Interface edits in a minibinder against a dienelactone hydrolase domain-containing protein

The surface covered by the binder consisted mostly of loops, bordered by helix and strand residues, and mixed tryptophans and aliphatic side chains with charged groups. It belonged to a dienelactone hydrolase domain-containing protein from leotiomyceta. All structures described here, and all gains or losses in binding, were computed rather than measured.

Target sequence: MEQHFSASFSTEPETPTQDYLAKPSGTCCLEGTIHQGEPRGRWETIADVETYVSTPPPGKENGHVLLYFPDVWGMFLNGLLVMDAFADTGYLVLGLDYFRGDPVWKHRKDRHDNTTDPNFDYETWKRKHTAFADEAVPKWVQAVSARYKGDGVKFACVGYCFGAPYVCAELARDTVAIGAFAHPAFLKEHHFENIKKPLLLSCSETDHTFDLSSRRRALDILQQGGKTYHYQLFSGVSHGFALRGDPSDPYQRWVKEQSLEGIIRWFDYWLAQ

Starting binder sequence: MTKKEEALIDLRELFDFLRDNPDSEDYIFQRVYFLYLLYRYFSKEEIDAFLDQFDPEDVYNIMNGN

The predicted pose of the binder on its target:
Amino acid sequence: MEQHFSASFSTEPETPTQDYLAKPSGTCCLEGTIHQGEPRGRWETIADVETYVSTPPPGKENGHVLLYFPDVWGMFLNGLLVMDAFADTGYLVLGLDYFRGDPVWKHRKDRHDNTTDPNFDYETWKRKHTAFADEAVPKWVQAVSARYKGDGVKFACVGYCFGAPYVCAELARDTVAIGAFAHPAFLKEHHFENIKKPLLLSCSETDHTFDLSSRRRALDILQQGGKTYHYQLFSGVSHGFALRGDPSDPYQRWVKEQSLEGIIRWFDYWLAQ
Amino acid sequence: MTKKEEALIDLRELFDFLRDNPDSEDYIFQRVYFLYLLYRYFSKEEIDAFLDQFDPEDVYNIMNGN
Repeated sequence: MEQHFSASFSTEPETPTQDYLAKPSGTCCLEGTIHQGEPRGRWETIADVETYVSTPPPGKENGHVLLYFPDVWGMFLNGLLVMDAFADTGYLVLGLDYFRGDPVWKHRKDRHDNTTDPNFDYETWKRKHTAFADEAVPKWVQAVSARYKGDGVKFACVGYCFGAPYVCAELARDTVAIGAFAHPAFLKEHHFENIKKPLLLSCSETDHTFDLSSRRRALDILQQGGKTYHYQLFSGVSHGFALRGDPSDPYQRWVKEQSLEGIIRWFDYWLAQ
Repeated sequence: MTKKEEALIDLRELFDFLRDNPDSEDYIFQRVYFLYLLYRYFSKEEIDAFLDQFDPEDVYNIMNGN
């Protein structure tokens, strides 16, 4: 109740959610655990956006590029480690900071205040960063593509929560050959209607942003449109399971690993075709 | 001041906060910011040198999430 109280008194969405199939991020999207490890990638600016680059181990390169679209936590440790894990399987991985150093967790009243800033306007924050990301992601994808294109090079993309619309948008375009998202947010019916490339949906049974009726509707759209897709559904976990689940819980650790491995196998299969 | 110099000032303040406030409701967000600055602006060698200034038990707790 008290952690819910401190999170909930600014959390009622002011933006109508009835147009969404996967709803905009809520306060439950701000919960999770920080994982352990040392990121091994590097940072550079591409198309005016700070970008984390993780390279595969020498001799392990598969020749392909993976584009990573972060959740509202942005470029936090867990995200960097996930990008490194994809790179360990052979992909050159690039993730962009479309929050431009202003991820949701920076908003507090005082460094020593035990509560989130009560004047933080989460709805305005979401609109601001969606507006930038909508414009920046296509430019960034084109810049990355131009830099790394070559004989036999293919592009995949993966997105988490906030990043899911950018997966769907790129799958409706020509640069990216395959995509996946996990615990999505900010999706409308047209995101599913418009894809032209294979999509993996990694989902939890309990998810405020993407509940049972929404998942059923998404699958109906994909099936009626003759789309190529893979649908994973994990019981006993909730929104954020792929990035922010508790690794000390063996089941949550297993689910996170299965989500990641499933996405890698999806990419490996289709990029070989 | 450079972004790296600003980050170093913030890292010292964040370390003190995390050490002194392990039960804070804001602990997770402050630790996220600490780790973000650490891995965004500093090399492994610089991180090791920075952390060597502090009590090893405090470093262990903060780097592993107490």

The 66-residue binder met the target mainly through its second helix, which lay against target I34, P39, W43, M75, L77 and W105. Each candidate was made from the best design so far, the incumbent, and compared with it. All edited residues belonged to the binder.

1. The edit F29->Y changed a helix 2 phenylalanine that rested against target W105. Introducing it was predicted to raise binding, and the candidate became the incumbent. The tyrosine kept that contact, also met target W73 and R108, and hydrogen-bonded to the backbone of target L30. Its hydroxyl probably supplied a polar anchor without sacrificing aromatic packing.

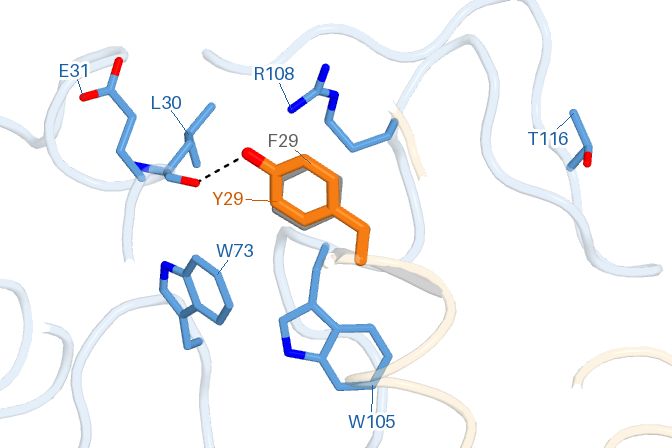
F29->Y, with the old side chain in gray, the new one in orange and target residues, including L30, W73, W105 and R108, in blue. Here and below, any dashes link polar atoms that lie close in one sampled model; the description keeps to bonds found in a majority of the models.

2. Y39->S replaced a helix 2 tyrosine lying against target P39 and L77. The edit was expected to weaken the complex greatly and was not kept. The binder could not be placed with confidence. Serine was probably too short to cover these nonpolar residues.

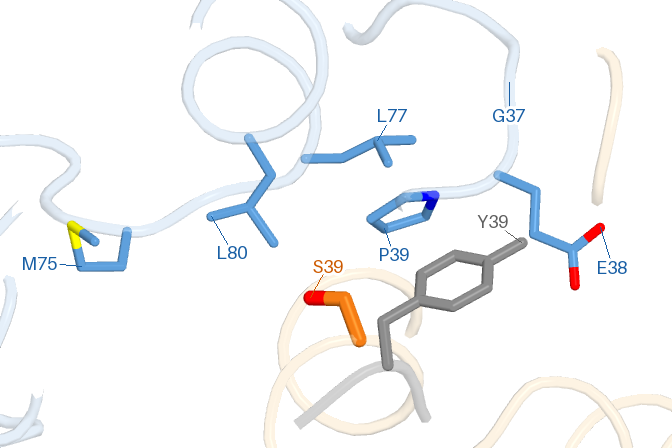
Y39->S near target P39, M75, L77 and L80.

3. This candidate combined V32->Y in helix 2 with N64->K in helix 4. The valine contacted target I34, W73 and W105, while the asparagine shared a backbone hydrogen bond with target Q36. In the prediction, the pair appeared to hurt binding severely, and the incumbent stood. No reliable binding arrangement emerged. Tyrosine may have crowded a snug hydrophobic site, although the two effects were not separated.

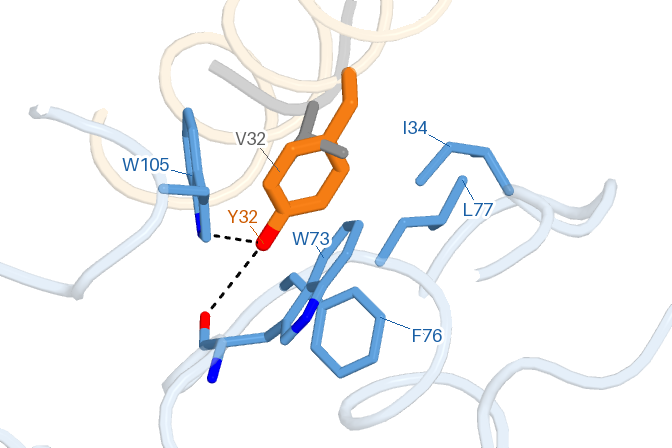
V32->Y near target I34, W73, F76 and W105.

4. I9->E and D10->E in helix 1 accompanied D26->A in helix 2. In the incumbent, neither helix 1 residue held a steady target contact, and D26 only grazed target R108, K109 and R111. Introducing the three raised predicted binding, and all were carried forward. Binder A26 now lay against target N114, while target R111 formed salt bridges with binder E10 and E13 and met binder F17. Glutamate's longer reach or alanine's easier burial may have helped, but no edit could be credited alone.

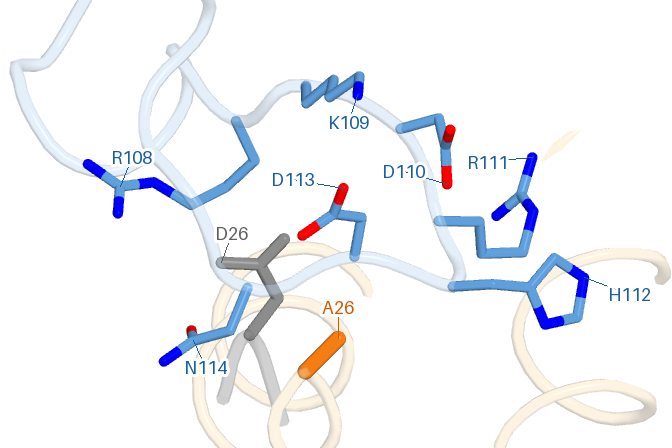
D26->A beside target R108, K109, R111 and N114.

5. F17->T replaced the helix 1 ring that leaned on target R111 and H112. A stronger complex was expected, and this candidate became the incumbent. The threonine had no lasting target contact, and binder E10, E13 and L14 also lost their interactions with target R111, including the salt bridges. The contacts therefore did not explain the gain.

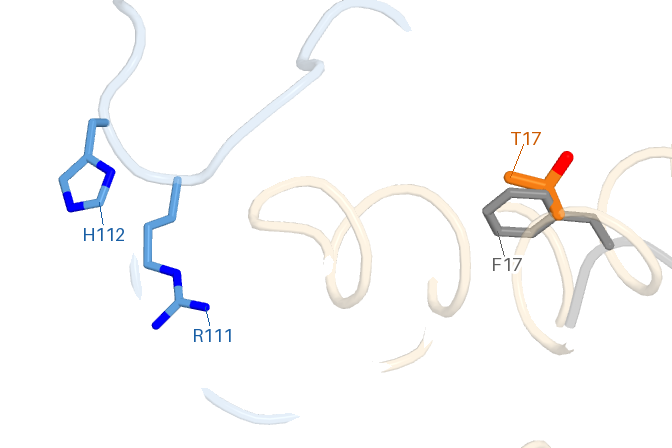
F17->T beside target R111 and H112.

6. Y39->R changed the tyrosine that covered target P39 and L77 and, in this incumbent, made a backbone hydrogen bond with target W43. Modelled binding appeared to suffer greatly, so the tyrosine stayed. The candidate's position on the target was uncertain. A flexible, charged side chain was probably a poor substitute for a ring on this nonpolar patch.

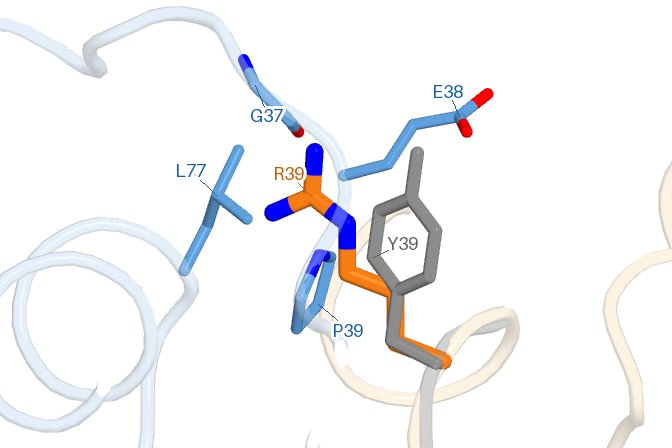
Y39->R, overlaid on the incumbent's pose, near target E38, P39 and L77.

7. L35->G and R40->H both fell in helix 2. The leucine brushed target I34 and L77, while the arginine lay against target W43 and E50 and formed a salt bridge with the latter. Introducing the pair lowered predicted binding, and neither was retained. Glycine made no steady contact, and histidine kept only target W43. The lost salt bridge, glycine's tendency to destabilize helices, or both may have been responsible.

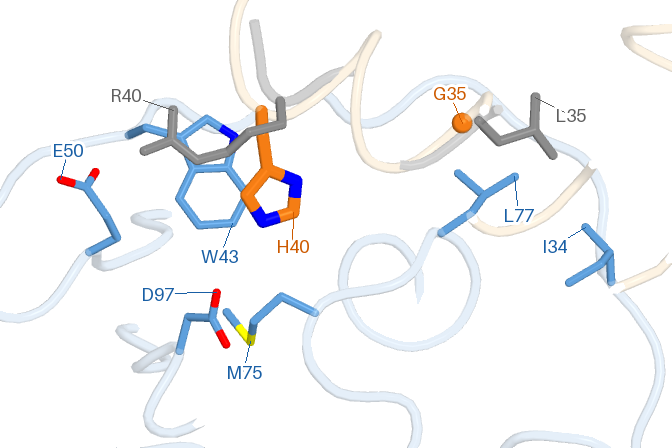
R40->H and L35->G near target I34, W43, E50 and L77.

8. Y29->V replaced the tyrosine that hydrogen-bonded to the target L30 backbone and contacted target W73, W105 and R108. The complex was expected to be much weaker, and the incumbent remained. Valine reached only target R108, suggesting that the ring and hydroxyl were needed to engage the tryptophans and the backbone.

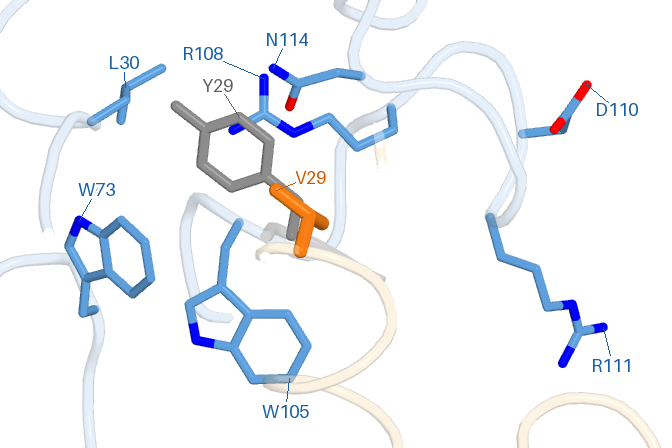
Y29->V among target L30, W73, W105 and R108.

9. Y33->R altered a helix 2 tyrosine resting on target W105 and K106. The computation indicated serious harm to binding, and the edit was dropped. No dependable pose was found. Arginine may have lost the ring's packing while bringing positive charge close to the target lysine.

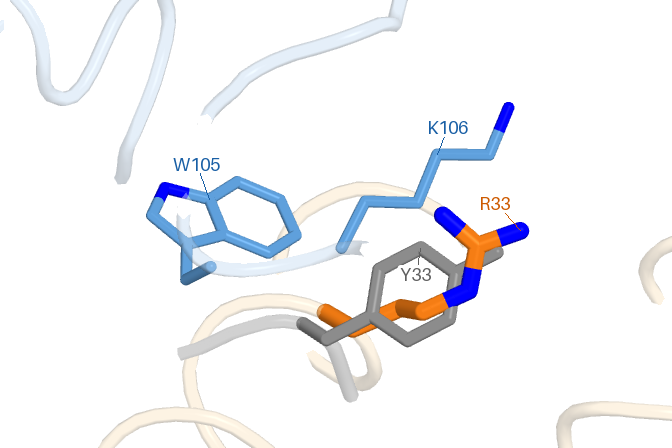
Y33->R beside target W105 and K106.

10. A26->V, L35->F and Y39->M were combined in helix 2. The alanine lightly touched target K109 and D110, and the leucine skimmed target I34 and L77. The tyrosine engaged target P39, L77 and W43. Introducing these edits sharply lowered predicted binding, and none was kept. Valine stayed marginal, and phenylalanine settled against target I34. Methionine retained target P39 and the backbone hydrogen bond with target W43 but lost target L77. That loss was a plausible cause, though not an isolated one.

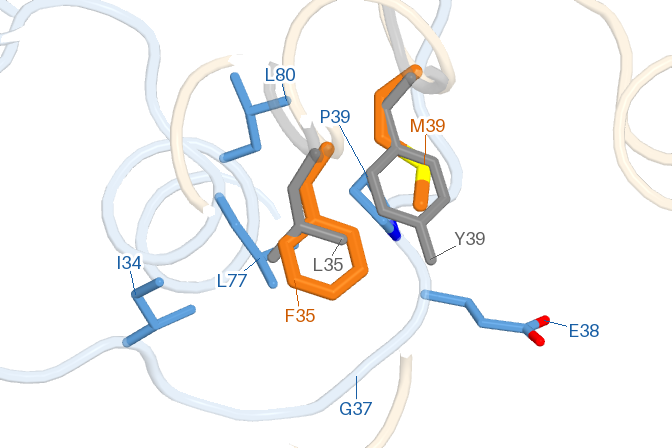
Y39->M and L35->F near target I34, P39, L77 and L80.

11. Y39->S was tried again on the current incumbent, whose tyrosine contacted target P39, L77 and W43. It was again expected to weaken the complex greatly and was discarded. The binder's placement remained unresolved, consistent with a hydroxyl being unable to stand in for the whole ring.

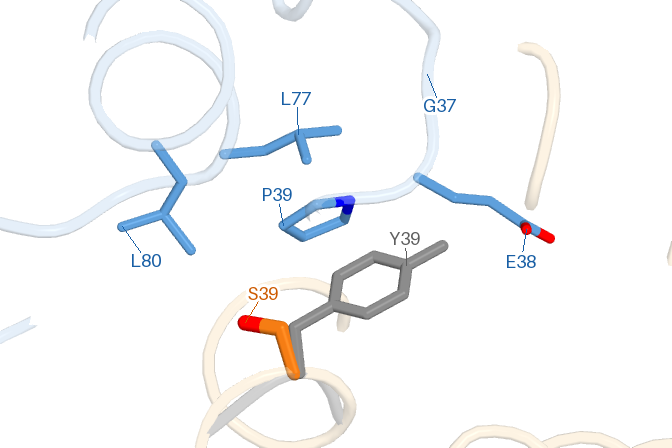
Y39->S, overlaid on the incumbent's pose, near target P39, L77 and L80.

12. Y33->V exchanged the ring against target W105 and K106 for a small, branched side chain. Predicted binding appeared much poorer, leaving the incumbent in place. No trustworthy pose resulted. Because neutral valine and charged arginine both fared badly here, lost aromatic packing was a likelier common cause than charge.

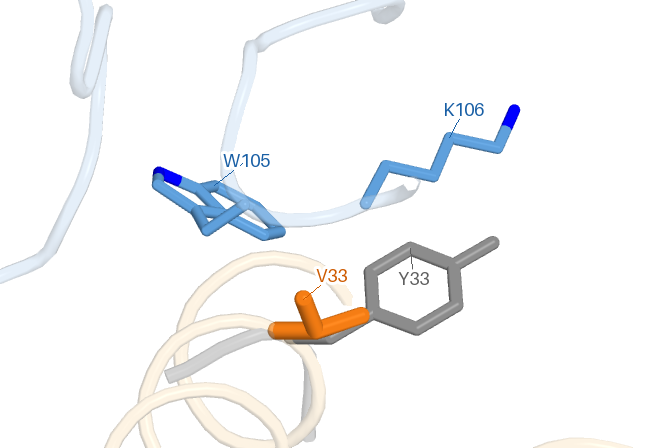
Y33->V, overlaid on the incumbent's pose, beside target W105 and K106.

13. Y39->V put a compact hydrophobic residue where tyrosine met target P39, L77 and W43. Introducing it was predicted to lower binding steeply, and it was not adopted. Valine touched only target P39, and the backbone hydrogen bond was gone. Nonpolar character was apparently insufficient without the ring's reach and shape.

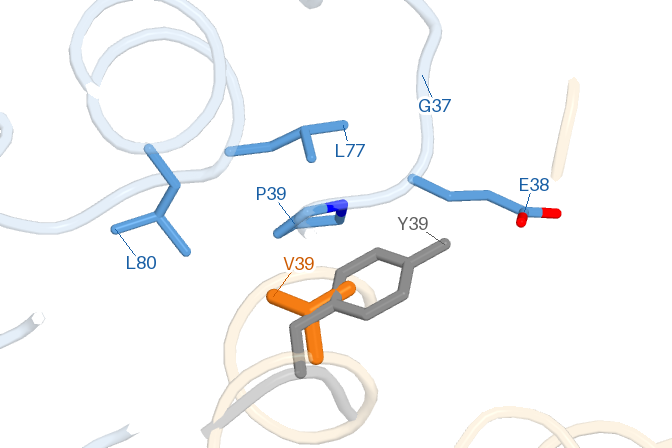
Y39->V near target P39, L77 and L80.

14. This candidate carried E25->Q in a loop, R31->N in helix 2 and K44->L in helix 3. The glutamate grazed target R111 and H112, the arginine lay on target I34, and the lysine formed a salt bridge with target E38. The set was expected to weaken the complex and was not retained. Glutamine brushed target K109 and D110, and asparagine kept target I34, which binder L35 now also pressed against. The new leucine scarcely reached target E38, so the missing salt bridge was a likely, though unproven, contributor.

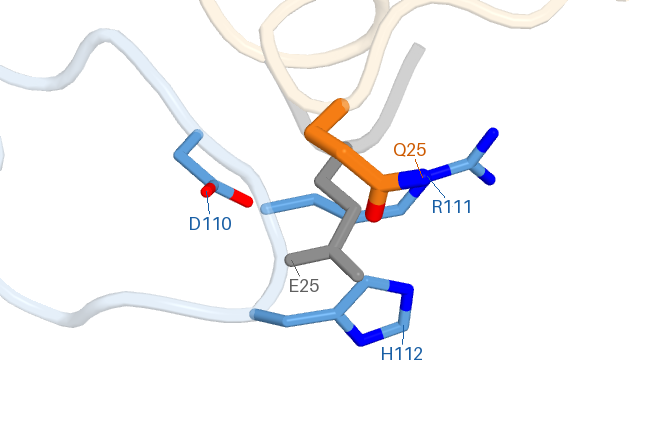
E25->Q near target D110, R111 and H112.

15. Y29->E was paired with R40->M. The tyrosine engaged target L30, W73, W105 and R108, while the arginine lay on target W43 and paired with target E50. In the model, the edits appeared to damage binding heavily, and the incumbent stood. The complex had no reliable pose. A carboxylate beside the tryptophans and an uncharged methionine opposite the target glutamate could each have been costly.

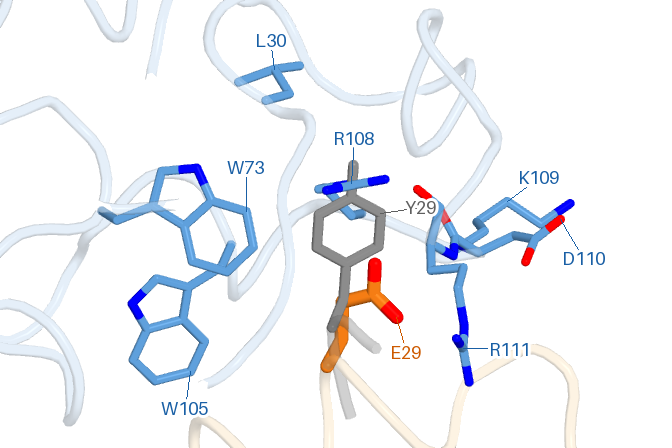
Y29->E among target L30, W73, W105 and R108.

16. E10->A in helix 1 was combined with V32->A in helix 2. The glutamate had no persistent target contact, whereas the valine met target I34, W73, F76 and W105. Introducing both raised predicted binding, and the candidate became the incumbent. Binder A10 still lacked a steady contact, and binder A32 kept all of valine's partners except target F76. Alanine's small size and preference for helices may have improved the fit, but the contacts did not explain the gain or assign it to either edit.

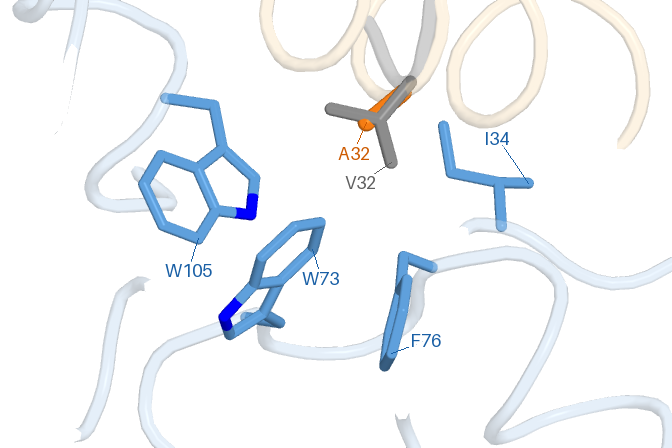
V32->A among target I34, W73, F76 and W105.

Candidate 16 was the best design overall, with far better predicted binding than the start. Its net edits were I9->E, D10->A, F17->T, D26->A, F29->Y and V32->A, and its interface was modelled with confidence.

Final binder sequence: MTKKEEALEALRELFDTLRDNPDSEAYIYQRAYFLYLLYRYFSKEEIDAFLDQFDPEDVYNIMNGN

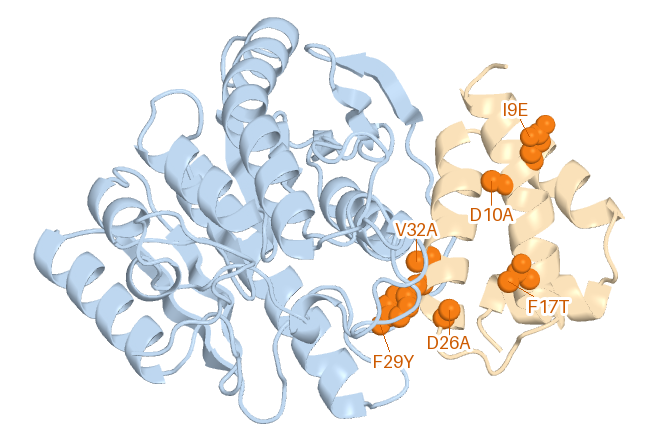
The whole final complex, with the target in pale blue, the binder in pale orange and side chains differing from the start as orange spheres.

Against this target, the predictions favored a helix presenting tyrosines at binder positions 29, 33 and 39. In the final model, the first contacted target W73 and W105 and hydrogen-bonded to the backbone of target L30 and R111. The second rested on target K106, and the third spanned target P39 and L77. Position 32 appeared to suit a small nonpolar side chain. Binder I28, on target I34 and W73, and binder Y36, on target M75, extended the packing but were never edited.

The predictions also favored keeping positive side chains at binder positions 40 and 44, opposite target E50 and E38, whereas the helix 1 salt bridges to target R111 appeared dispensable. Combined edits argued tentatively against losing either positive charge, placing a bulky ring at position 32 or putting glycine in helix 2. The clearest change to avoid was replacing the tyrosine at position 29, 33 or 39 with a small, aliphatic or charged residue.